The target is a helix-turn-helix domain-containing protein from Ruminococcus.

Target sequence: MGYRIKSRFIYGQIGQRLKQLRNQKGVSQKVVADYLGVDRSTYTNYEMGTSTMTYVTILMLARYFSVDFNTLLCYDLQTPN

Starting antibody Fv, with heavy chain (HC) and light chain (LC) each numbered sequentially: VH: DVQLQESGPSLVKPSQTLSLTCSVTGDSITRDPWSWIRKFPGNRLEYMGYVNYSGKTYYNPSLKSRISITRDTSKNQYYLDLNSVTTEDTATYYCANIPLPYWGQGTLVTVSA VL: DIVLTQSPATLSVTPGNSVSLSCRASQSVSFFLHWYQQKSHESPRLLIKFVSIRVSGIPSRFSGSGSGTDFTLSINSVETEDFGMYFCQQDNSKPYTFGGGTKLEIK

Modelled complex:
């Protein structure tokens, strides 16, 4: 018996976490976008949850914010026992 | 723009402590890891260690307990101390923010009697 | 420690021709592989980060590729300002290490 979560909800949770981490670090979206090698609008869409990130992008962000992968992706996808 | 500048002695005698300062402008050292790297004669680069935004350090095991990296956030400076130097520690020393593009210009330190 | 082996040690090229510089890791570094240029009497300059992401301000004739253990820096149509030393560097595993370098020189 599987449990399904809409991907848009997951992207929204990750986006809010990114915004929180960026504000804690005290940098603009442009600074993070430059680190990733993307346009600022692309990074803004990551924070809004309207664009998906590649696995590589997620790992780069985990390194940038000095958090582990689980912290950045922290939404516990509940599965039946 | 972020700028890094190394300062310290250019000549150190064997068995003494090599002490260098990196002055950072254009960013706060409390936000990112700040590293020391050295380049030996013959173009070999060695990553020595860092101090990160929380004040935690990492040191290359090849330097064992000889290395110390510290910081002074009020001066926006971080420091390298390398104890018990030998002539094999002769190198150009860089402060840097890896993998970001910011490197100091480097300072040659010669260890000689 | 992860050893990065760069080849060739010296590469002689006529300006206008294209070259590829190799970096091989003794074990996987995933995509945590970066390329630096160092000219005489200058500090290293980051060219490419994370295998293939060109740093802002680096000419488009520079590109990177590879994954895991085998990596390549390509310079399309070499210009006279491109001569110097090139280093790869990994920060996947501590201790972080650099390659031995490739000297790019005029033929």
């Amino acid at each position: 018996m599987g449990y399904r979560i809409k991907s848009r909800f997951i992207y929204g949770q990750i986006g809010q976490r990114l915004k929180q981490l960026r504000n804690q670090k005290g940098v603009s979206q442009k600074v993070v976008a430059d680190y990733l090698g993307v346009d600022r609008s692309t990074y803004t869409n990551y924070e809004m949850g309207t664009s998906t990130m590649t696995y590589v992008t997620i790992l780069m962000l985990a390194r940038y914010f000095s958090v582990d992968f689980n912290t950045l992706l922290c939404y516990d996808l509940q599965t039946p026992n | 723009d972020v700028q890094l500048q190394e300062s310290g002695p250019s000549l150190v005698k064997p068995s003494q402590t090599l002490s260098l300062t990196c002055s950072v402008t254009g960013d706060s050292i409390t936000r990112d890891p700040w590293s020391w790297i050295r380049k030996f004669p013959g173009n070999r680069l060695e990553y020595m260690g860092y101090v990160n935004y929380s004040g935690k350090t990492y040191y290359n095991p090849s330097l064992k307990s000889r290395i110390s990296i510290t910081r002074d956030t009020s001066k926006n400076q971080y420091y390298l101390d390398l104890n018990s130097v030998t002539t094999e520690d002769t190198a150009t020393y860089y402060c840097a923010n890896i993998p970001l593009p910011y490197w100091g210009q480097g300072t040659l330190v010669t260890v000689s009697a | 420690d992860i050893v990065l082996t760069q080849s060739p040690a010296t590469l002689s090229v006529t300006p206008g021709n294209s070259v590829s510089l190799s970096c091989r890791a003794s074990q996987s570094v995933s995509f945590f592989l970066h390329w630096y240029q160092q000219k005489s009497h200058e500090s290293p300059r980051l060219l490419i980060k994370f295998v293939s992401i060109r740093v802002s301000g680096i000419p488009s004739r520079f590109s990177g590729s590879g994954s895991g253990t085998d990596f390549t820096l390509s310079i399309n149509s070499v210009e006279t300002e491109d001569f110097g030393m090139y280093f790869c560097q990994q920060d996947n595993s501590k201790p972080y290490t650099f390659g031995g370098g490739t000297k790019l020189e005029i033929k």

All structures and binding effects here are computed predictions, not experimental measurements.

Trial 1 makes the swaps HC Y53F, LC F50K and LC D91I in the starting design, our first template, whose contacts cannot be reliably assigned. These swaps are expected to weaken binding. The variant has no dependable placement on the target either, so contacts offer no explanation.

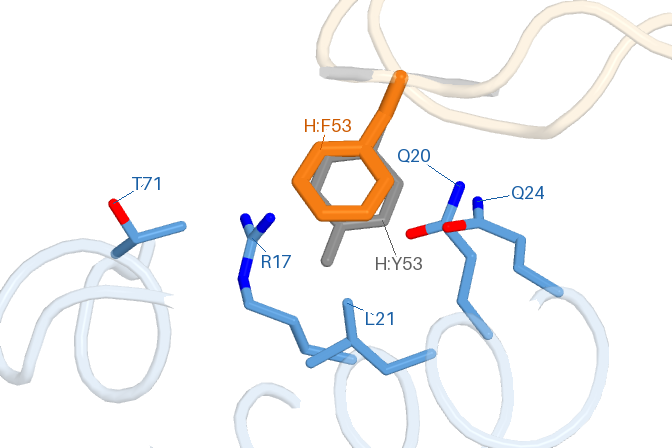
HC Y53F near target Gln20, Leu21 and Gln24, with the old side chain gray, the new one orange and target residues blue. Here and below, any dashes link polar atoms that lie close in one sampled model; some don't hold up in repeat predictions, and the text doesn't count them.

Trial 2 tries HC L100M with LC F32W, F50V and I53R, again with the old contacts unknown. With these in place, the binder is predicted to far outperform the template, and it becomes the new template.

A defined interface now appears. HC Met100 lies against target Val31, Asp34, Tyr35 and Tyr64. LC Trp32 meets target Met60 and Arg63, LC Val50 touches target Val56 and Met60, and LC Arg53 hydrogen-bonds to target Thr57 and the Leu36 backbone. Nonpolar side chains probably cover the exposed helix faces while arginine fixes the orientation, though no swap can be credited alone.

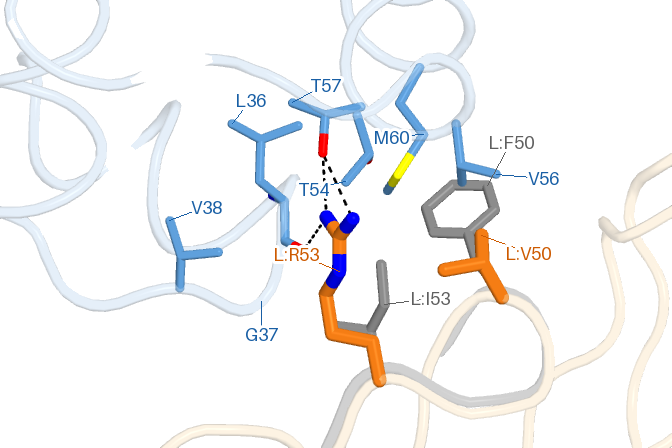
LC I53R and F50V beside target Leu36, Val56, Thr57 and Met60.

Trial 3 combines HC Y102L with LC R53E, S56T and Y96P. In the template, HC Tyr102 hydrogen-bonds to target Asp34, LC Arg53 to target Leu36 and Thr57, and LC Ser56 to target Asp39, while LC Tyr96 grazes target Arg63. The predicted effect on binding is a large reduction. No reliable complex emerges, perhaps partly because glutamate cannot donate the hydrogen bonds that arginine does.

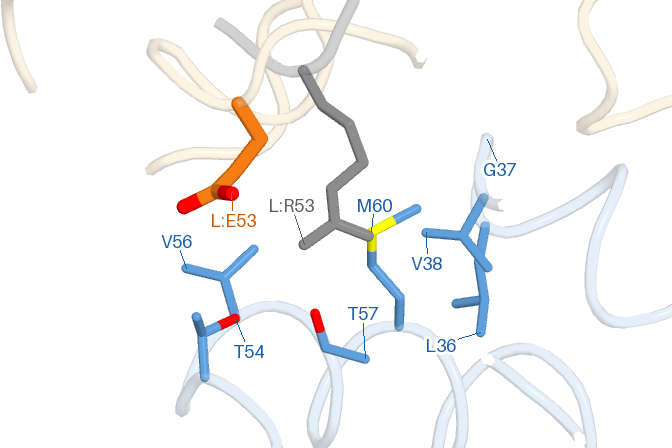
LC R53E beside target Leu36, Thr54 and Thr57.

Trial 4 introduces HC D27Y with LC F31H, R53D and S56G. HC Asp27 brushes target Val31, LC Phe31 rests on target Val56 and Leu59, and LC Arg53 and Ser56 make the bonds just described. With these swaps, computed binding comes out far weaker than for the template. The placement becomes uncertain, plausibly because hydrogen-bond donors are removed while a more polar ring faces a nonpolar patch.

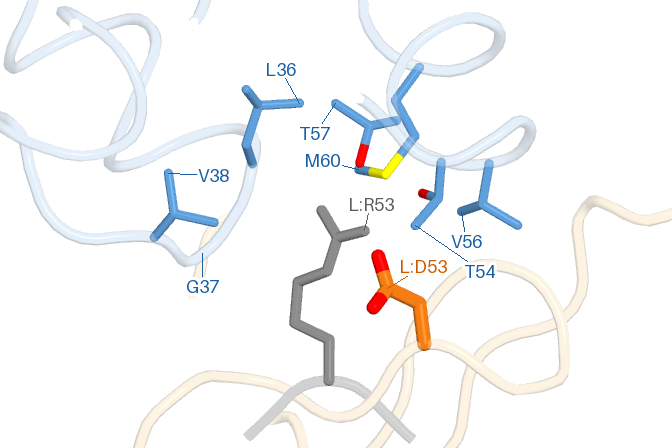
LC R53D beside target Leu36, Thr54 and Thr57.

Trial 5 makes LC W32Y, V50F and R53I. LC Trp32 and Val50 both touch target Met60, and LC Arg53 bonds to target Leu36 and Thr57. This set is expected to weaken binding. The binder shifts: LC Tyr32 keeps only target Arg63, LC Phe50 meets target Tyr35 and Met60, and LC Ile53 leans on Met60 without hydrogen bonds. HC Met100 also loses target Val31 and Tyr64. A new bond from LC Lys49 to the target Asp34 backbone apparently cannot compensate.

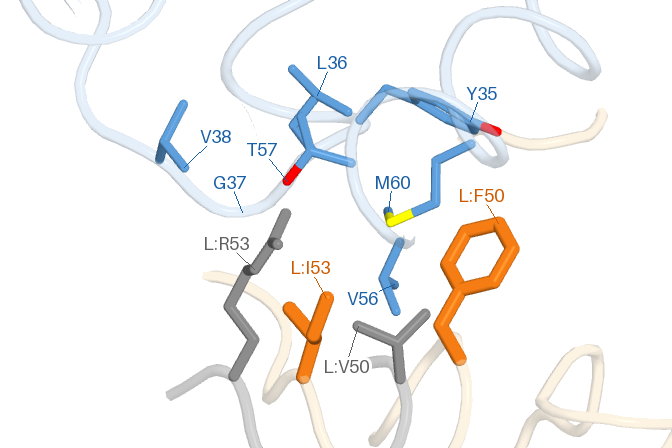
LC R53I and V50F beside target Tyr35, Leu36, Thr57 and Met60.

Trial 6 pairs HC R31S and M100G with LC W32Y and Y96F. HC Arg31 bonds to the target backbone at Gln24 and Lys25, HC Met100 covers the patch around target Tyr35, and both LC residues reach target Arg63. So altered, the binder is predicted to fall far short of the template. It has no trustworthy placement; glycine probably leaves a gap, and serine lacks arginine's reach.

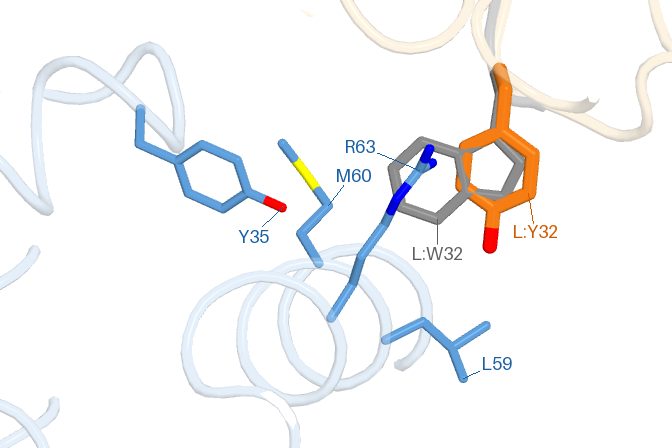
LC W32Y beside target Leu59, Met60 and Arg63.

Trial 7 makes HC D27G, D32S and Y102V. HC Asp27 only skims target Val31, HC Asp32 forms a salt bridge with target Lys25 and a hydrogen bond with target Tyr64, and HC Tyr102 bonds to target Asp34. The modelled effect is a large reduction in binding. New contacts cannot be assigned, but losing the charge pair and the tyrosine hydroxyl is a plausible cause.

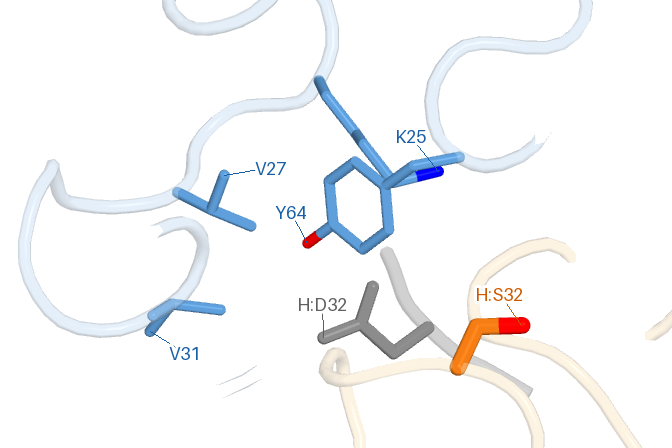
HC D32S beside target Lys25, Val27 and Tyr64.

Trial 8 tries LC W32V, K49T and V50M. LC Lys49, a framework residue, lies along target Tyr35 and Leu36 and bonds to the Tyr35 backbone, while LC Trp32 and Val50 flank target Met60. Predicted binding comes out far weaker than for the template. No clear docking remains, possibly because valine and threonine are too short to stand in for tryptophan and lysine.

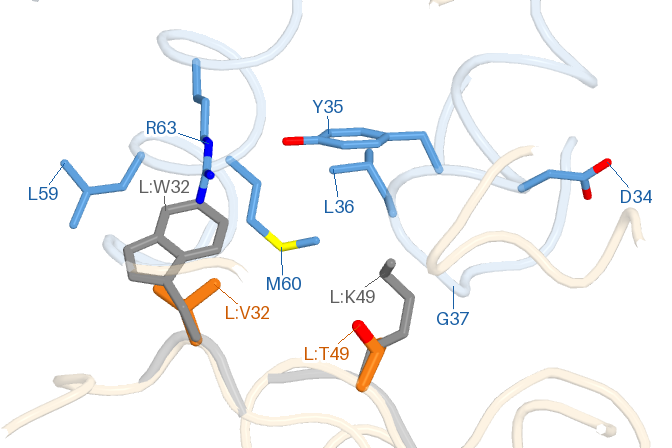
LC W32V and K49T beside target Tyr35, Leu36, Met60 and Arg63.

Trial 9 brings HC P99F with LC S30L and K49R. HC Pro99 and LC Lys49 both touch target Tyr35, whereas LC Ser30 has no lasting contact. These swaps are expected to improve binding, and all pass into the template.

The binder shifts, and HC Phe99 reaches target Tyr35, Arg63 and Tyr64. LC Arg49 keeps the bond to the target Tyr35 backbone and now touches target Met60; LC Leu30 stays out of contact. LC Phe31 gains target Tyr55 and LC Trp32 gains target Leu59, although HC Met100 loses target Tyr35 and Tyr64. The larger ring and longer basic side chain probably fill the interface more completely.

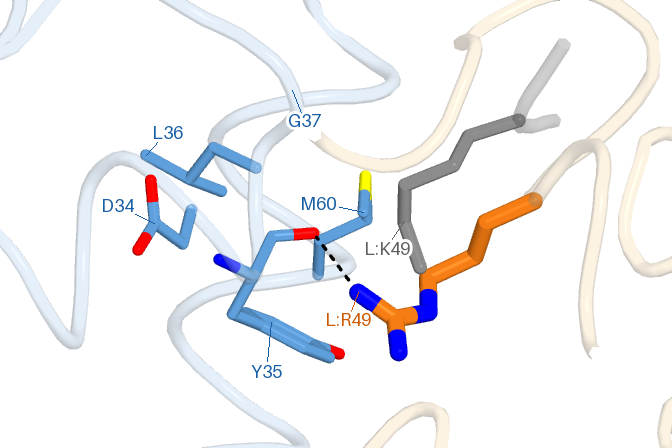
LC K49R beside target Asp34, Tyr35 and Met60.

Trial 10 makes HC Y53S and I98Y with LC S93N. Of the old residues, only HC Tyr53 has a steady contact, hydrogen-bonding to target Ser66. With these in place, the binder is predicted to outperform the template, and replaces it.

HC Ser53 gives up that contact, HC Tyr98 merely grazes target Arg63, and LC Asn93 has no steady partner, so direct contacts explain little. The benefit may be indirect: HC Arg31 and LC Arg49 gain bonds to the target backbone at Lys25 and Asp34, respectively, and HC Met100 regains target Tyr35.

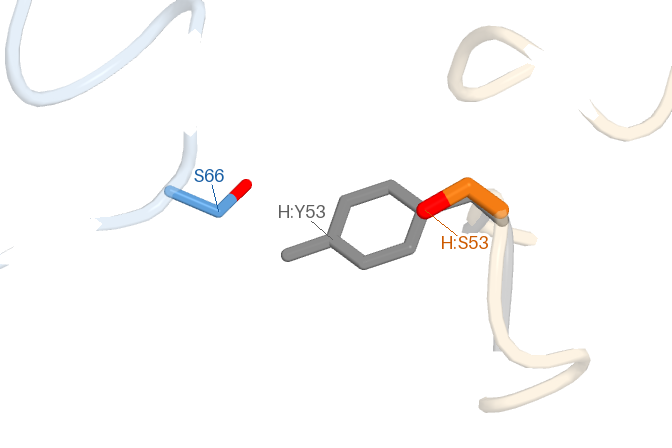
HC Y53S beside target Ser66.

Trial 11 combines HC M100L with LC W32E, R53H and S56A. HC Met100 sits on target Val31 and Tyr35, and LC Trp32 spans target Leu59, Met60 and Arg63. LC Arg53 now bonds to target Thr54 as well as Leu36 and Thr57, while LC Ser56 brushes target Asp34. The predicted effect is a steep reduction in binding, with no dependable placement. Glutamate likely suits the largely nonpolar patch poorly, and histidine may not reach arginine's partners.

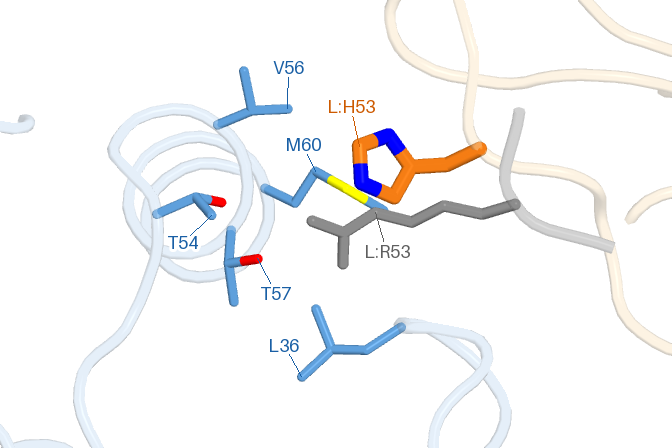
LC R53H beside target Leu36, Thr54 and Thr57.

Trial 12 makes HC D32Q with LC W32R, R53L and D91S. HC Asp32 and LC Asp91 form salt bridges with target Lys25 and Arg63, respectively, and LC Trp32 and Arg53 sit as before. Computed binding comes out far weaker than for the template, and the complex is ill-defined. Removing acids while putting a positive charge near target Arg63 probably spoils the charge match.

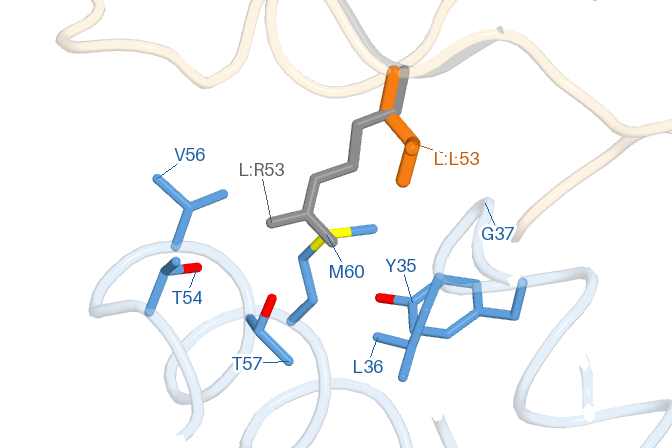
LC R53L beside target Leu36, Thr54, Thr57 and Met60.

Trial 13 tries HC D32N with LC R53H and D91L, replacing the same partners of target Lys25, Thr57 and Arg63. The set is expected to weaken binding greatly. Again the binder cannot be placed reliably, which suggests that keeping LC Trp32 does not make up for these polar contacts.

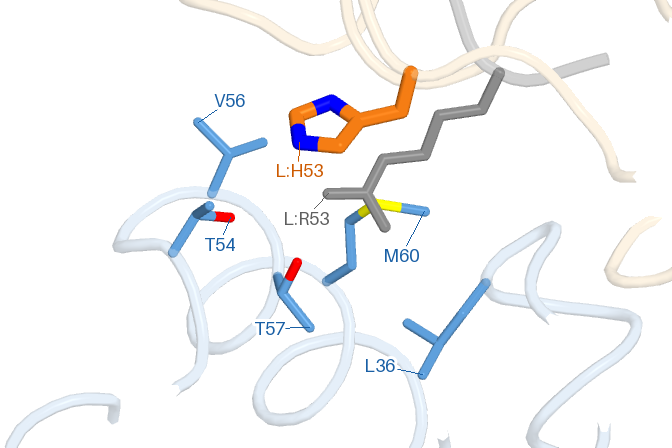
LC R53H beside target Leu36, Thr57 and Met60.

Trial 14 introduces HC Y98W and F99W with LC W32Q. The old rings all border target Arg63, HC Tyr98 only lightly; HC Phe99 also meets target Tyr35 and Tyr64. With these in place, the binder is predicted to underperform the template by a wide margin. Its contacts are uncertain, but the bulkier rings may crowd the site while glutamine gives up nonpolar surface.

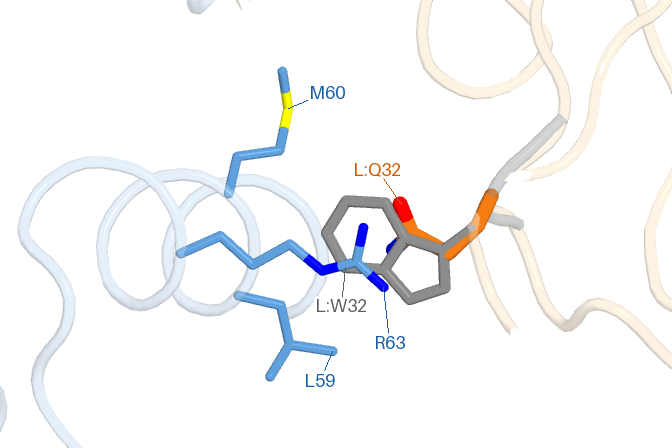
LC W32Q beside target Leu59, Met60 and Arg63.

Trial 15 makes HC D32G with LC R49K and R53I. HC Asp32 pairs with target Lys25, and both LC arginines bond to the target backbone and touch target Met60. The computed effect on binding is a large reduction. LC Lys49 keeps the backbone bonds but loses Met60, LC Ile53 does the reverse, and HC Gly32 has no steady contact. The missing salt bridge and hydrogen bonds are likely contributors, along with HC Met100 leaving target Val31.

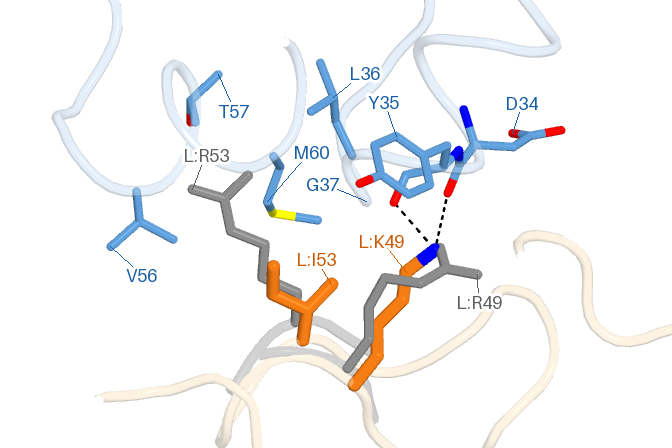
LC R49K and R53I beside target Asp34, Tyr35, Thr57 and Met60.

Trial 16 combines HC D32N with LC F31Y and W32L. HC Asp32 pairs with target Lys25, LC Phe31 covers target Tyr55, Val56 and Leu59, and LC Trp32 covers target Leu59, Met60 and Arg63. Predicted binding comes out far weaker than for the template. HC Asn32 offers Lys25 a hydrogen bond without the charge pair, LC Tyr31 loses Leu59, and LC Leu32 loses Met60. Backbone bonds involving target Asp34 and Arg63 also go, and these modest losses probably add up.

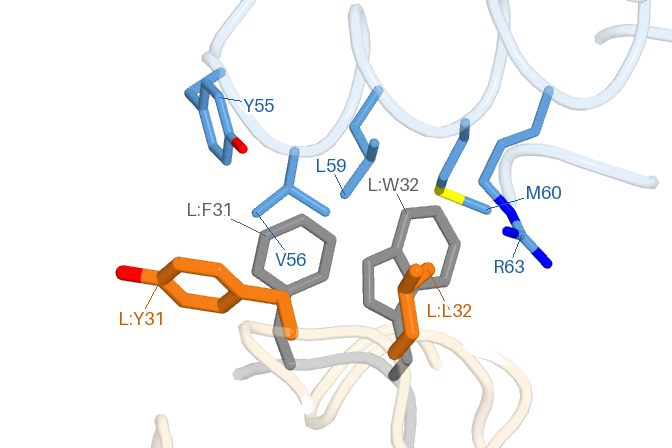
LC F31Y and W32L beside target Tyr55, Val56, Leu59 and Met60.

Trial 17 tries LC R54H, D91G and N92D. LC Arg54 and Asn92 only skim target Gly37 and Arg63, respectively, while LC Asp91 holds Arg63 through a salt bridge and its own backbone. These swaps are expected to weaken binding. The glancing contacts and the backbone bond survive, leaving the lost salt bridge as the likeliest cause.

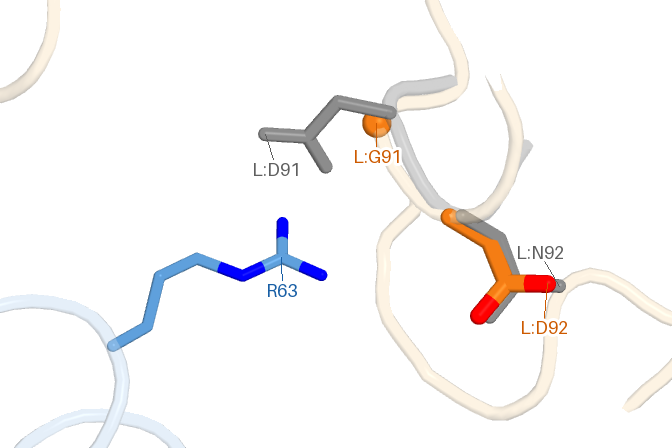
LC D91G and N92D beside target Arg63.

Trial 18 restores starting residues through HC M100L and LC W32F, R49K and V50F. HC Met100 touches target Val31 and Tyr35, and the three LC residues all touch target Met60. With these swaps, the binder is predicted to fall far below the template. HC Leu100 loses Val31, and LC Phe32 and Lys49 lose Met60, although LC Phe50 keeps it and adds target Val56. Even conservative swaps seem costly when they shorten a side chain's reach.

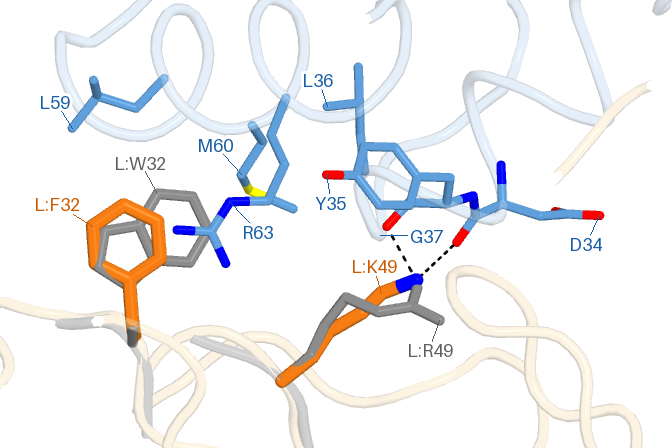
LC R49K and W32F beside target Tyr35, Leu59, Met60 and Arg63.

The best design is the template from trial 10, predicted to bind far better than the start. It carries HC Y53S, I98Y, P99F and L100M, with LC S30L, F32W, K49R, F50V, I53R and S93N.

Final sequence: VH: DVQLQESGPSLVKPSQTLSLTCSVTGDSITRDPWSWIRKFPGNRLEYMGYVNSSGKTYYNPSLKSRISITRDTSKNQYYLDLNSVTTEDTATYYCANYFMPYWGQGTLVTVSA VL: DIVLTQSPATLSVTPGNSVSLSCRASQSVLFWLHWYQQKSHESPRLLIRVVSRRVSGIPSRFSGSGSGTDFTLSINSVETEDFGMYFCQQDNNKPYTFGGGTKLEIK

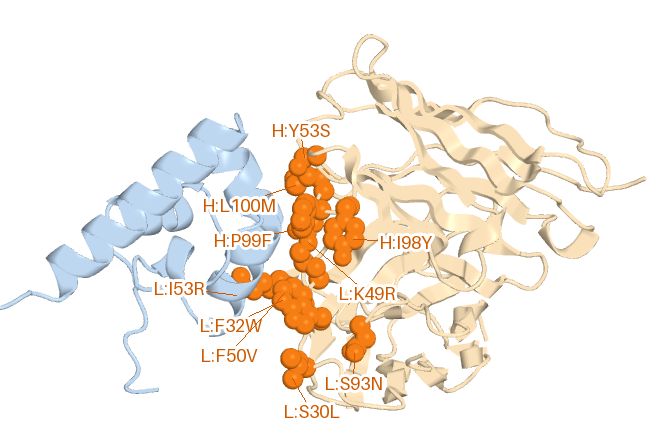
The whole final complex, with the target pale blue, the binder pale orange and side chains that differ from the start as orange spheres.

Because swaps always come in groups, the preferences of single positions are inferences. The predictions favor broad nonpolar cover of the target's helices: Phe at HC 99 and Met at HC 100 around target Tyr35, Phe at LC 31 on target Tyr55, Val56 and Leu59, and Trp at LC 32 with a compact Val at LC 50 against target Met60.

Around that core, they favor long hydrogen-bond donors and matched charges. Arginines at LC 49 and 53 reach the target backbone from Asp34 to Leu36, with LC Arg53 also engaging target Thr54 and Thr57, and HC Arg31 holds the backbone of target Lys25. Aspartates at HC 32 and LC 91 pair with target Lys25 and Arg63. The predictions argue against neutralizing those acids, putting an acidic or shorter residue at LC 53, or trimming the side chains at LC 32, LC 49 and HC 100.